The target was Metaxin, from Gamasina.

Target sequence: MQATAQIPFYAYLFCLQKGSNCSQMELTVWRGDWGLGSVSIDCLESLAYCKLAGALSRPVQHRKYIFTADLSATLWHSTYGKTVIGTPAIVSYLKKGEFDLDRNLSARERADILAYKIMVQHKLVPALNYAVWCDERNYAEVTRPAFARIVTFPLNYTVPGRLQRVYLDELWARFGQTANPQDVETRLNRDARECFLALSEKLGSSQYFFGNKATSFDAFLFARLSFVLKIPVPNANLVSHLKTFPNLVEFVNKIHNKHIASEVRKQRSSKERPEWIGIALSISFAATVMFYYAFAKGILQIEFEPTSGVSSGG

Starting minibinder: SKEIKELFKELKKAEGDDKKMKKIIKKFLKKNKGDYSEEEKKIRTILKVYLKDDDDDGKARIKLLIFIFN

Here is the predicted structure of the unmutated complex.
């Protein structure tokens, strides 16, 4: 008799049959905005990698309500009951399985991927972080409102500021707090332009950076360039520079249209909690805080002396 | 890191002299084992691979690294 008949036939076989039939990988990402599949670059990279590798067997879950400042994607794999958090771990996990985008690359190509990732991290990412988090106008008008919309009450008042603090601290560590902001921005944009030029020359007319098949670098870069192209910041120097490289823009658009656009449409069509519930929760929280504050300051003392009023008084 | 920045400053000064650049890279790779940062591990891996390439592509790749760290 076959192993399926001898596998715990039971509820367990029923569960194993579901797991076997649906050896399922499910990715959970932070919800997107502005046409992005996620507002988190980590999530965008994981999403792009999984889509390019064809790794997901279940619909992507789009998280709106977050109790922490953790922007990481989460991969769940039913076969082992395993949960993997964060893009480095997710990509490593997928590469150990059958979803290694870099499987057929030479040692030179693997080294090139490392080198280009370091270039992007040193020359482009600081400019992107400055434009998104450190530019006062961009943060106030675009970044803070977007992140406040997807973080749950009451953390929506503090999480965007905590995230901004991280990026400001990194900026100050690199340039010093007394550096002229305009000189900082100019230097960051110059480095980013040189980075875009190097990337444009590497890509040339090819579909992907290492030929006609996608690699882990394509997912890595897509997430970062997609963010540059789509975030609607008023100080748009960075996106203006990117747009002078049509092959990079086409690279982003092709991956987006083929693999990511469906996830964006799903987010628009998904049911959301009614706005009045959020409003009611905010009012209730504010009232609770004001009541507790009034109690702590003694304004409501008489109503909280339970032993005094009951026995006497009647 | 500080050691990586010093390496690529030396390489930039030696740019154009292939023998000197290879000596600098080989000397850096022979350095004592210690705790390497993740970035330094990656740079060492990259340089080991690129050092085997004696053609013009290898030179262009070293120039890319010099750009990154200068």
């Amino acid at each position: 008799m076959q192993a399926t008949a001898q596998i715990p036939f039971y509820a367990y076989l029923f569960c194993l049959q579901k797991g076997s039939n649906c050896s399922q990988m499910e990715l959970t990402v932070w919800r997107g905005d502005w046409g992005l599949g996620s507002v988190s670059i980590d999530c965008l990279e994981s999403l792009a990698y999984c889509k390019l590798a064809g790794a997901l067997s279940r619909p992507v879950q789009h998280r709106k309500y977050i109790f922490t400042a953790d922007l990481s994607a989460t991969l769940w794999h039913s076969t082992y009951g395993k949960t993997v958090i964060g893009t480095p771990a997710i990509v490593s996990y997928l590469k150990k399985g059958e979803f290694d985008l870099d499987r057929n690359l030479s040692a030179r190509e693997r080294a090139d991927i490392l080198a280009y990732k370091i270039m992007v991290q040193h020359k482009l990412v600081p400019a992107l972080n400055y434009a998104v988090w450190c530019d006062e106008r961009n943060y106030a008008e675009v970044t803070r409102p977007a992140f406040a919309r997807i973080v749950t009450f009451p953390l929506n008042y503090t999480v965007p500021g905590r995230l901004q603090r991280v990026y400001l601290d990194e900026l100050w560590a690199r340039f010093g707090q007394t550096a002229n902001p305009q000189d900082v921005e100019t230097r960051l944009n110059r480095d980013a332009r040189e980075c875009f030029l190097a990337l444009s020359e590497k890509l040339g007319s090819s579909q992907y950076f290492f030929g006609n098949k996608a690699t882990s670098f394509d997912a890595f870069l897509f997430a970062r360039l997609s963010f540059v192209l789509k975030i609607p910041v008023p100080n748009a120097n960075l996106v203006s520079h990117l747009k002078t490289f049509p092959n990079l823009v086409e690279f982003v658009n092709k991956i987006h249209n083929k693999h990511i656009a469906s996830e964006v449409r799903k987010q628009r069509s998904s049911k959301e909690r009614p706005e009045w519930i959020g409003i009611a929760l905010s009012i209730s929280f504010a009232a609770t805080v004001m009541f507790y504050y009034a109690f702590a300051k003694g304004i409501l003392q008489i109503e909280f002396e339970p032993t005094s009023g009951v026995s006497s008084g009647g | 890191s500080k050691e990586i920045k010093e390496l690529f400053k030396e390489l930039k000064k030696a740019e154009g002299d292939d023998k000197k650049m290879k000596k600098i890279i080989k000397k850096f790779l022979k350095k004592n084992k210690g705790d390497y940062s993740e970035e330094e591990k990656k740079i060492r891996t990259i340089l080991k691979v690129y050092l085997k390439d004696d053609d013009d592509d290898g030179k262009a790749r070293i120039k890319l690294l010099i750009f990154i760290f200068n």

Nothing was measured: all structures and effects on binding are a model's predictions.

## Round 1

D56->E/I68->V, placed in the starting design, shifted predicted binding favorably. Both sites lay in binder helix 4. Position 56 had no lasting target contact either way, while the smaller V68 kept target M119 and H122 but released I118. Elsewhere, binder D55 gained a salt bridge to target R108, binder R61 no longer crowded that like charge, and binder Y50 lost its contacts. Better electrostatics may explain the gain. This variant became the parent, the design to be mutated next.

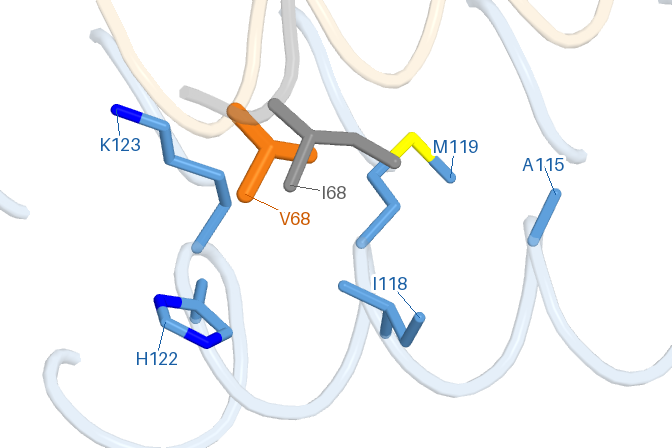
Binder I68->V, old side chain gray and new orange, with target A115, I118, M119, H122 and K123 in blue. The close-ups each come from a single predicted structure, whose polar contacts are dashed; the text goes by what most predictions agree on, which may be fewer bonds.

## Round 2

The model suggested that I43->R/F67->I left affinity far lower than before. In binder helix 3, R43 leaned on target I118 and hydrogen-bonded to H122. In helix 4, F67 had covered target M119, K123 and E194, whereas isoleucine reached only M119. A charge beside a hydrophobic residue, or a poorly fitting branched side chain, could have been responsible. The parent was kept.

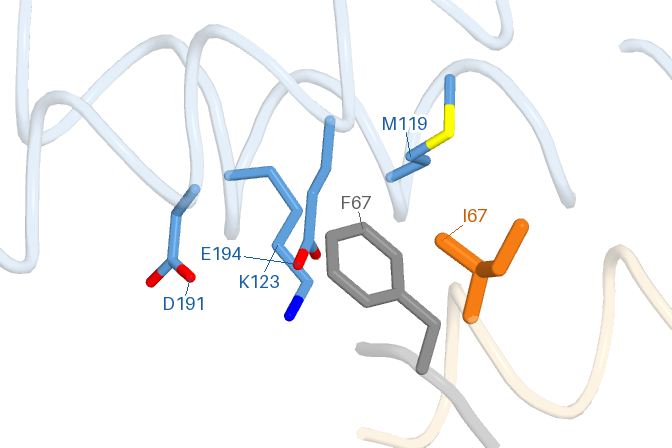
Binder F67->I with target M119, K123, D191 and E194.

## Round 3

The D57->N/F69->I variant probably bound less strongly, by the model's estimate, and was dropped. In binder helix 4, N57 removed a negative charge near target D112, which would ordinarily help. However, I69 lost the contacts that phenylalanine had made with target I118 and H122, so the missing ring was the likelier cause.

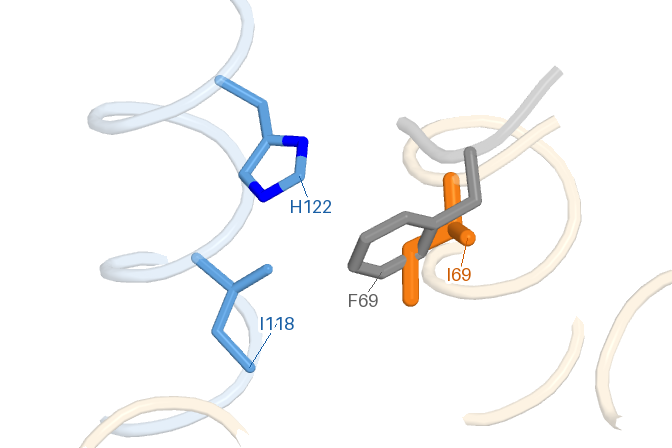
Binder F69->I with target I118 and H122.

## Round 4

Had the binder taken on E39->K/F67->A, the predicted result would have been a large loss of binding. E39, in binder helix 3, had hydrogen-bonded to target H122, which lysine only grazed. Binder A67 retained just a faint contact with target K123. Both a hydrogen-bond acceptor and a broad ring were gone, and their costs could not be separated. The parent stayed.

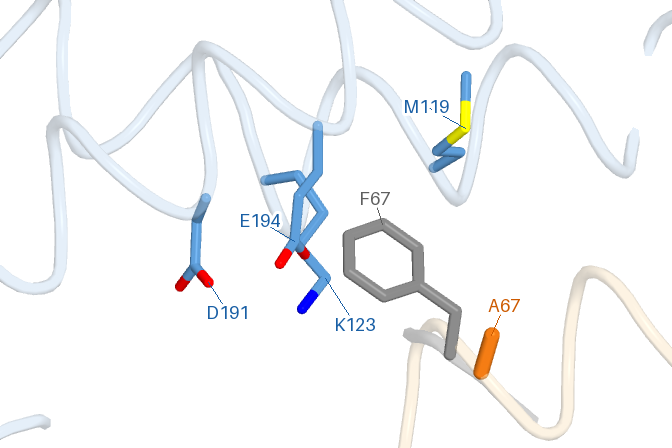
Binder F67->A with target M119, K123, D191 and E194.

## Round 5

The K42->A/L65->A variant was expected to bind far more weakly than the parent, and was discarded. Binder K42, in helix 3, had rested against target L114, and binder L65, in helix 4, against target I118. Alanine was plausibly too short to cover these hydrophobic residues, but the variant could not be placed reliably, so its contacts were unknown.

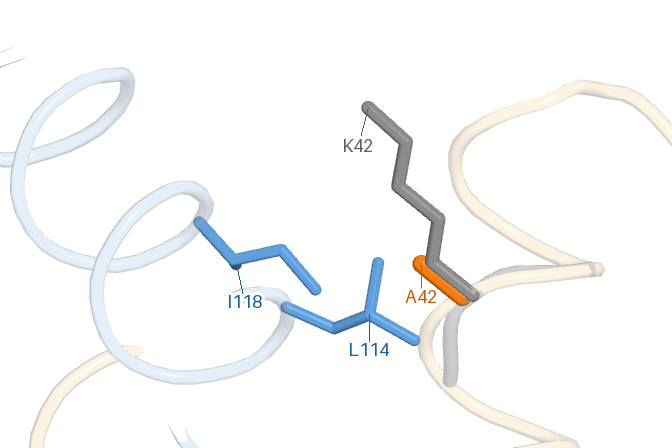
Binder K42->A, overlaid on the parent's pose, with target L114 and I118.

## Round 6

In predicted binding, the D57->E/F67->L variant was essentially unchanged, and the parent was retained. Binder E57 still held a like charge near target D112. L67 merely brushed target K123, although new contacts from binder K42, I46 and L65 may have compensated. Losing the ring at 67 was therefore tolerable here, which cautioned against blaming that loss alone for rounds 2 and 4.

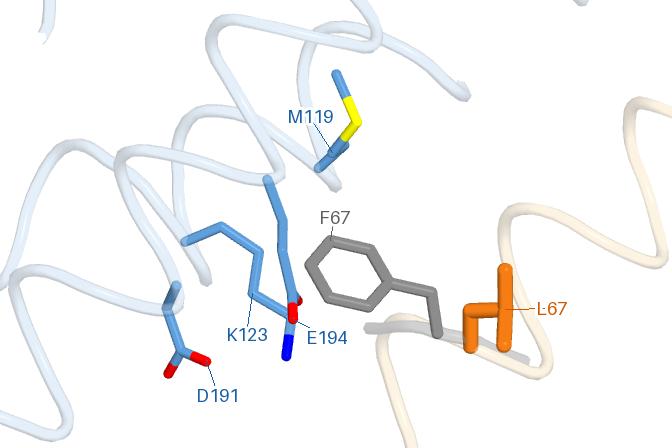
Binder F67->L with target M119, K123, D191 and E194.

## Round 7

D55->E/L64->R, placed in the parent, left computed binding about where it was. Binder E55, in a loop, preserved the salt bridge to target R108. R64, in helix 4, kept leucine's contacts with target Y116 and M119, and also hydrogen-bonded to Y116, reached A198 and formed a salt bridge with E201. The cost of taking charged groups out of water perhaps offset these additions. Neither mutation was carried forward.

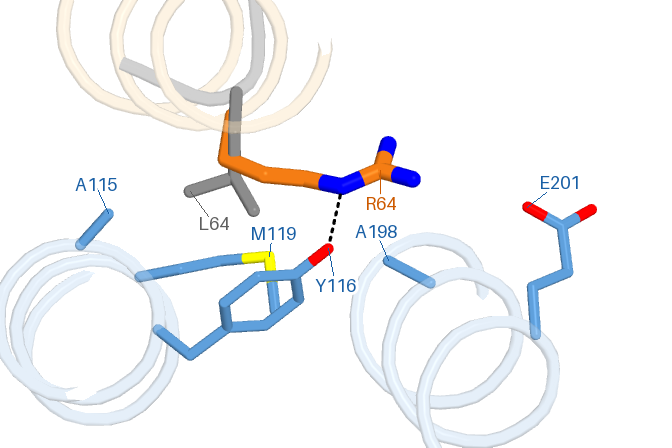
Binder L64->R with target A115, Y116, M119, A198 and E201.

## Round 8

The model suggested that L64->I/F67->W left affinity higher than before. Binder I64 met target Y116 and M119, as leucine had. W67 kept target M119, K123 and E194 and extended to D191 and C195. The larger indole ring, able to cover more of these target helices, was the likelier source of the gain, though neither mutation was tried alone. Both entered the new parent.

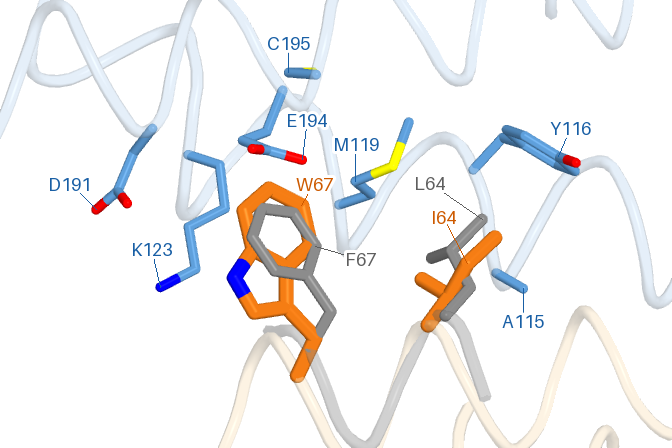
Binder L64->I/F67->W with target A115, Y116, M119, K123, D191, E194 and C195.

## Round 9

The T45->V/D55->G variant, as modelled, probably bound about as strongly as the parent, which stayed. In binder helix 3, valine lay against target L114 just as the similarly shaped threonine had. G55 gave up the loop's salt bridge to target R108, possibly at little cost because binder D53 also paired with that arginine.

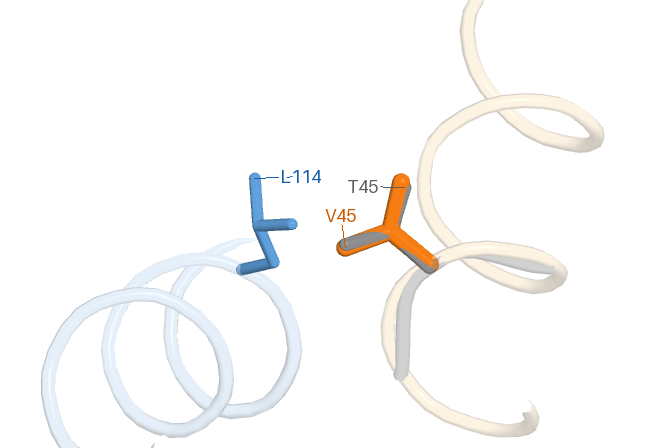
Binder T45->V with target L114.

## Round 10

Had the binder taken on D57->E/I64->P, the computed result would have been a severe loss of binding. P64 lost target Y116 and scarcely reached M119, while binder R61 lost target A115. E57 only skimmed target R108 and had been tolerated in round 6. Suspicion thus fell on proline, which lacks a backbone amide hydrogen and could have distorted helix 4. The pair was rejected.

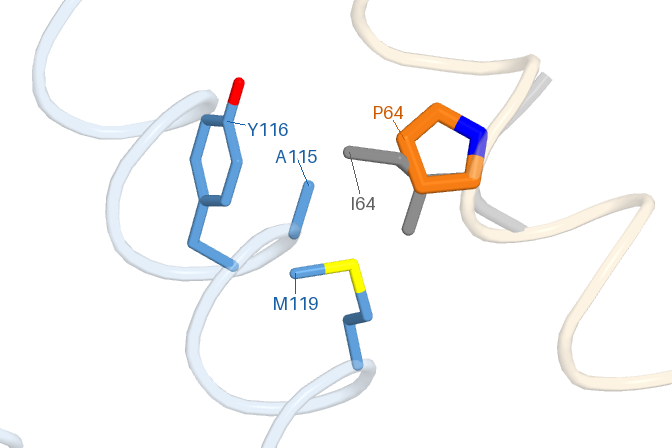
Binder I64->P with target A115, Y116 and M119.

## Round 11

The K42->Q/D57->T variant was expected to bind about as tightly as the parent, and was not adopted. Binder Q42 maintained contact with target L114, suggesting that side-chain length mattered more there than charge. T57 removed the like charge near target D112 but made only glancing contact with it and R108, with no evident benefit.

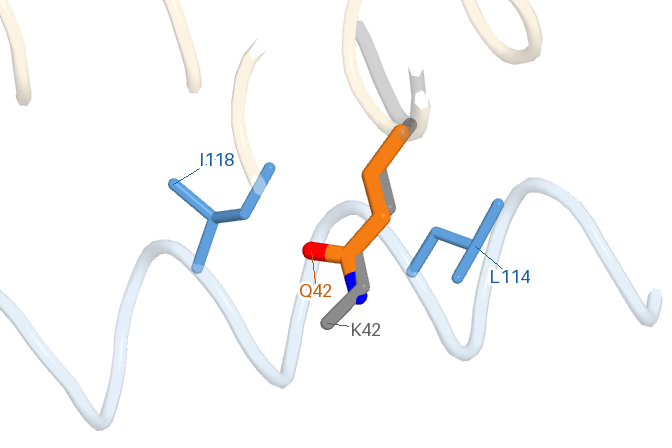
Binder K42->Q with target L114 and I118.

## Round 12

In modelled binding, the E39->I/I64->S variant was greatly impaired, and the parent stood. No dependable arrangement of the complex emerged, so any explanation rested on the old contacts. Isoleucine could not replace binder E39's hydrogen bond to target H122, and a small, polar serine at 64 would presumably cover target Y116 and M119 poorly.

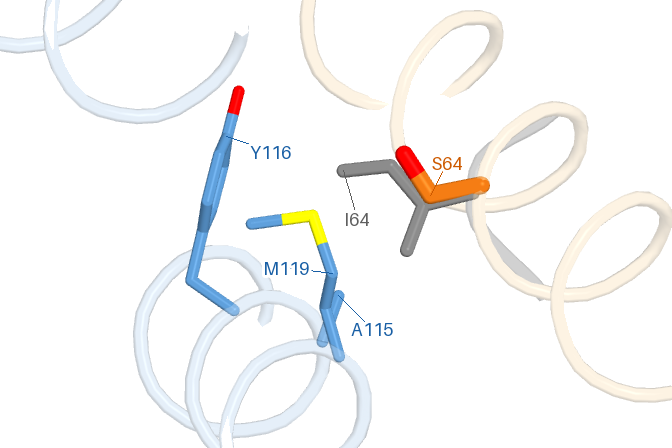
Binder I64->S, overlaid on the parent's pose, with target A115, Y116 and M119.

## Round 13

L65->Y/V68->H, placed in the parent, shifted predicted binding sharply for the worse. Binder L65 had sat against target I118, and V68 against target M119 and H122. Bulkier, more polar rings may not have fitted this largely hydrophobic patch, although the model found no trustworthy placement in which to check. Neither mutation was kept.

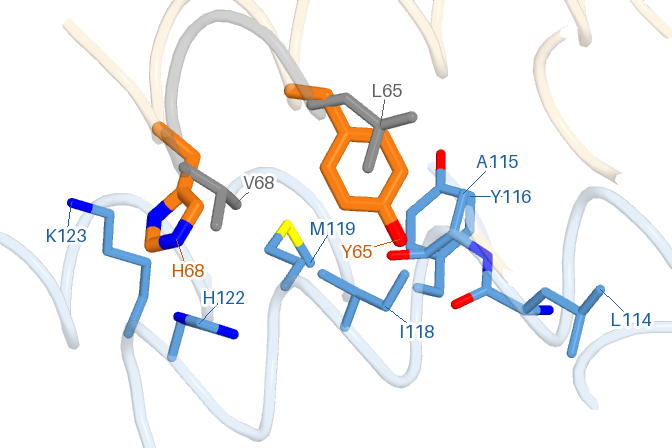
Binder L65->Y/V68->H, overlaid on the parent's pose, with target L114, A115, Y116, I118, M119, H122 and K123.

## Round 14

The model suggested that I43->W/L65->F left affinity much lower than before. Binder W43 settled against target I118, while position 65 moved from that residue to A115. Binder Y50 and R61 gained hydrogen bonds, but E39 lost its bond to target H122, and K42 and T45 both left target L114. The added bulk may have displaced helix 3. The parent remained.

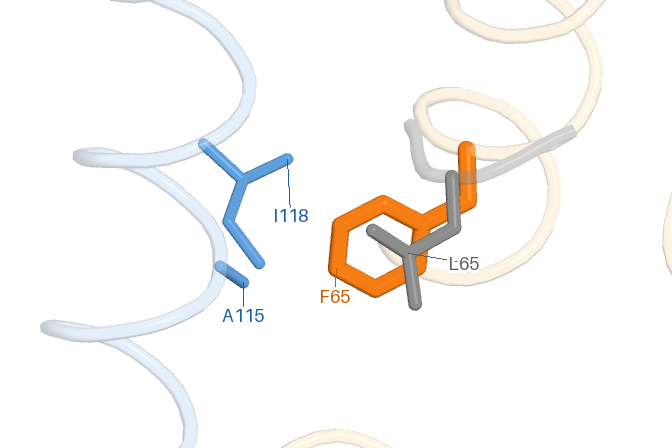
Binder L65->F with target A115 and I118.

## The best design and its lessons

The best design came from round 8, carried D56->E/L64->I/F67->W/I68->V, and was predicted to bind far better than the start.

Final sequence: SKEIKELFKELKKAEGDDKKMKKIIKKFLKKNKGDYSEEEKKIRTILKVYLKDDDEDGKARIKILIWVFN

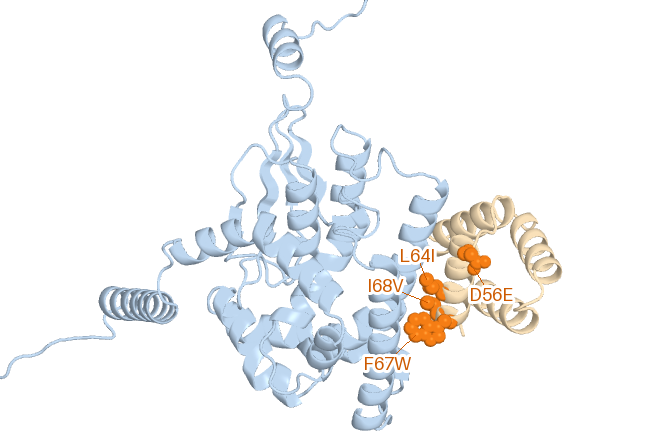
The final complex, target pale blue and binder pale orange, with side chains that differ from the start as orange spheres.

The predictions favored a hydrophobic binder face against the target's helical surface. From helix 3, I46 and V49 covered target A111, L114 and A115. From helix 4, I64, L65, V68 and F69 covered target Y116, I118, M119 and H122, with W67 reaching toward target D191 and C195. Since mutations came in pairs, individual preferences remained inferences: a broad ring at 67, an aromatic at 69, moderate aliphatic side chains at 65 and 68, and enough nonpolar length at 42 and 64.

Around that core, the favored design paired binder E39 with target H122, binder D53 with target R108, and binder R61 with target D112. Binder positions 45, 55 and 57 appeared tolerant. The predictions disfavored variants that replaced E39 with lysine or isoleucine, enlarged position 43, put proline or serine at 64, gave 65 an alanine or a ring, or placed histidine at 68.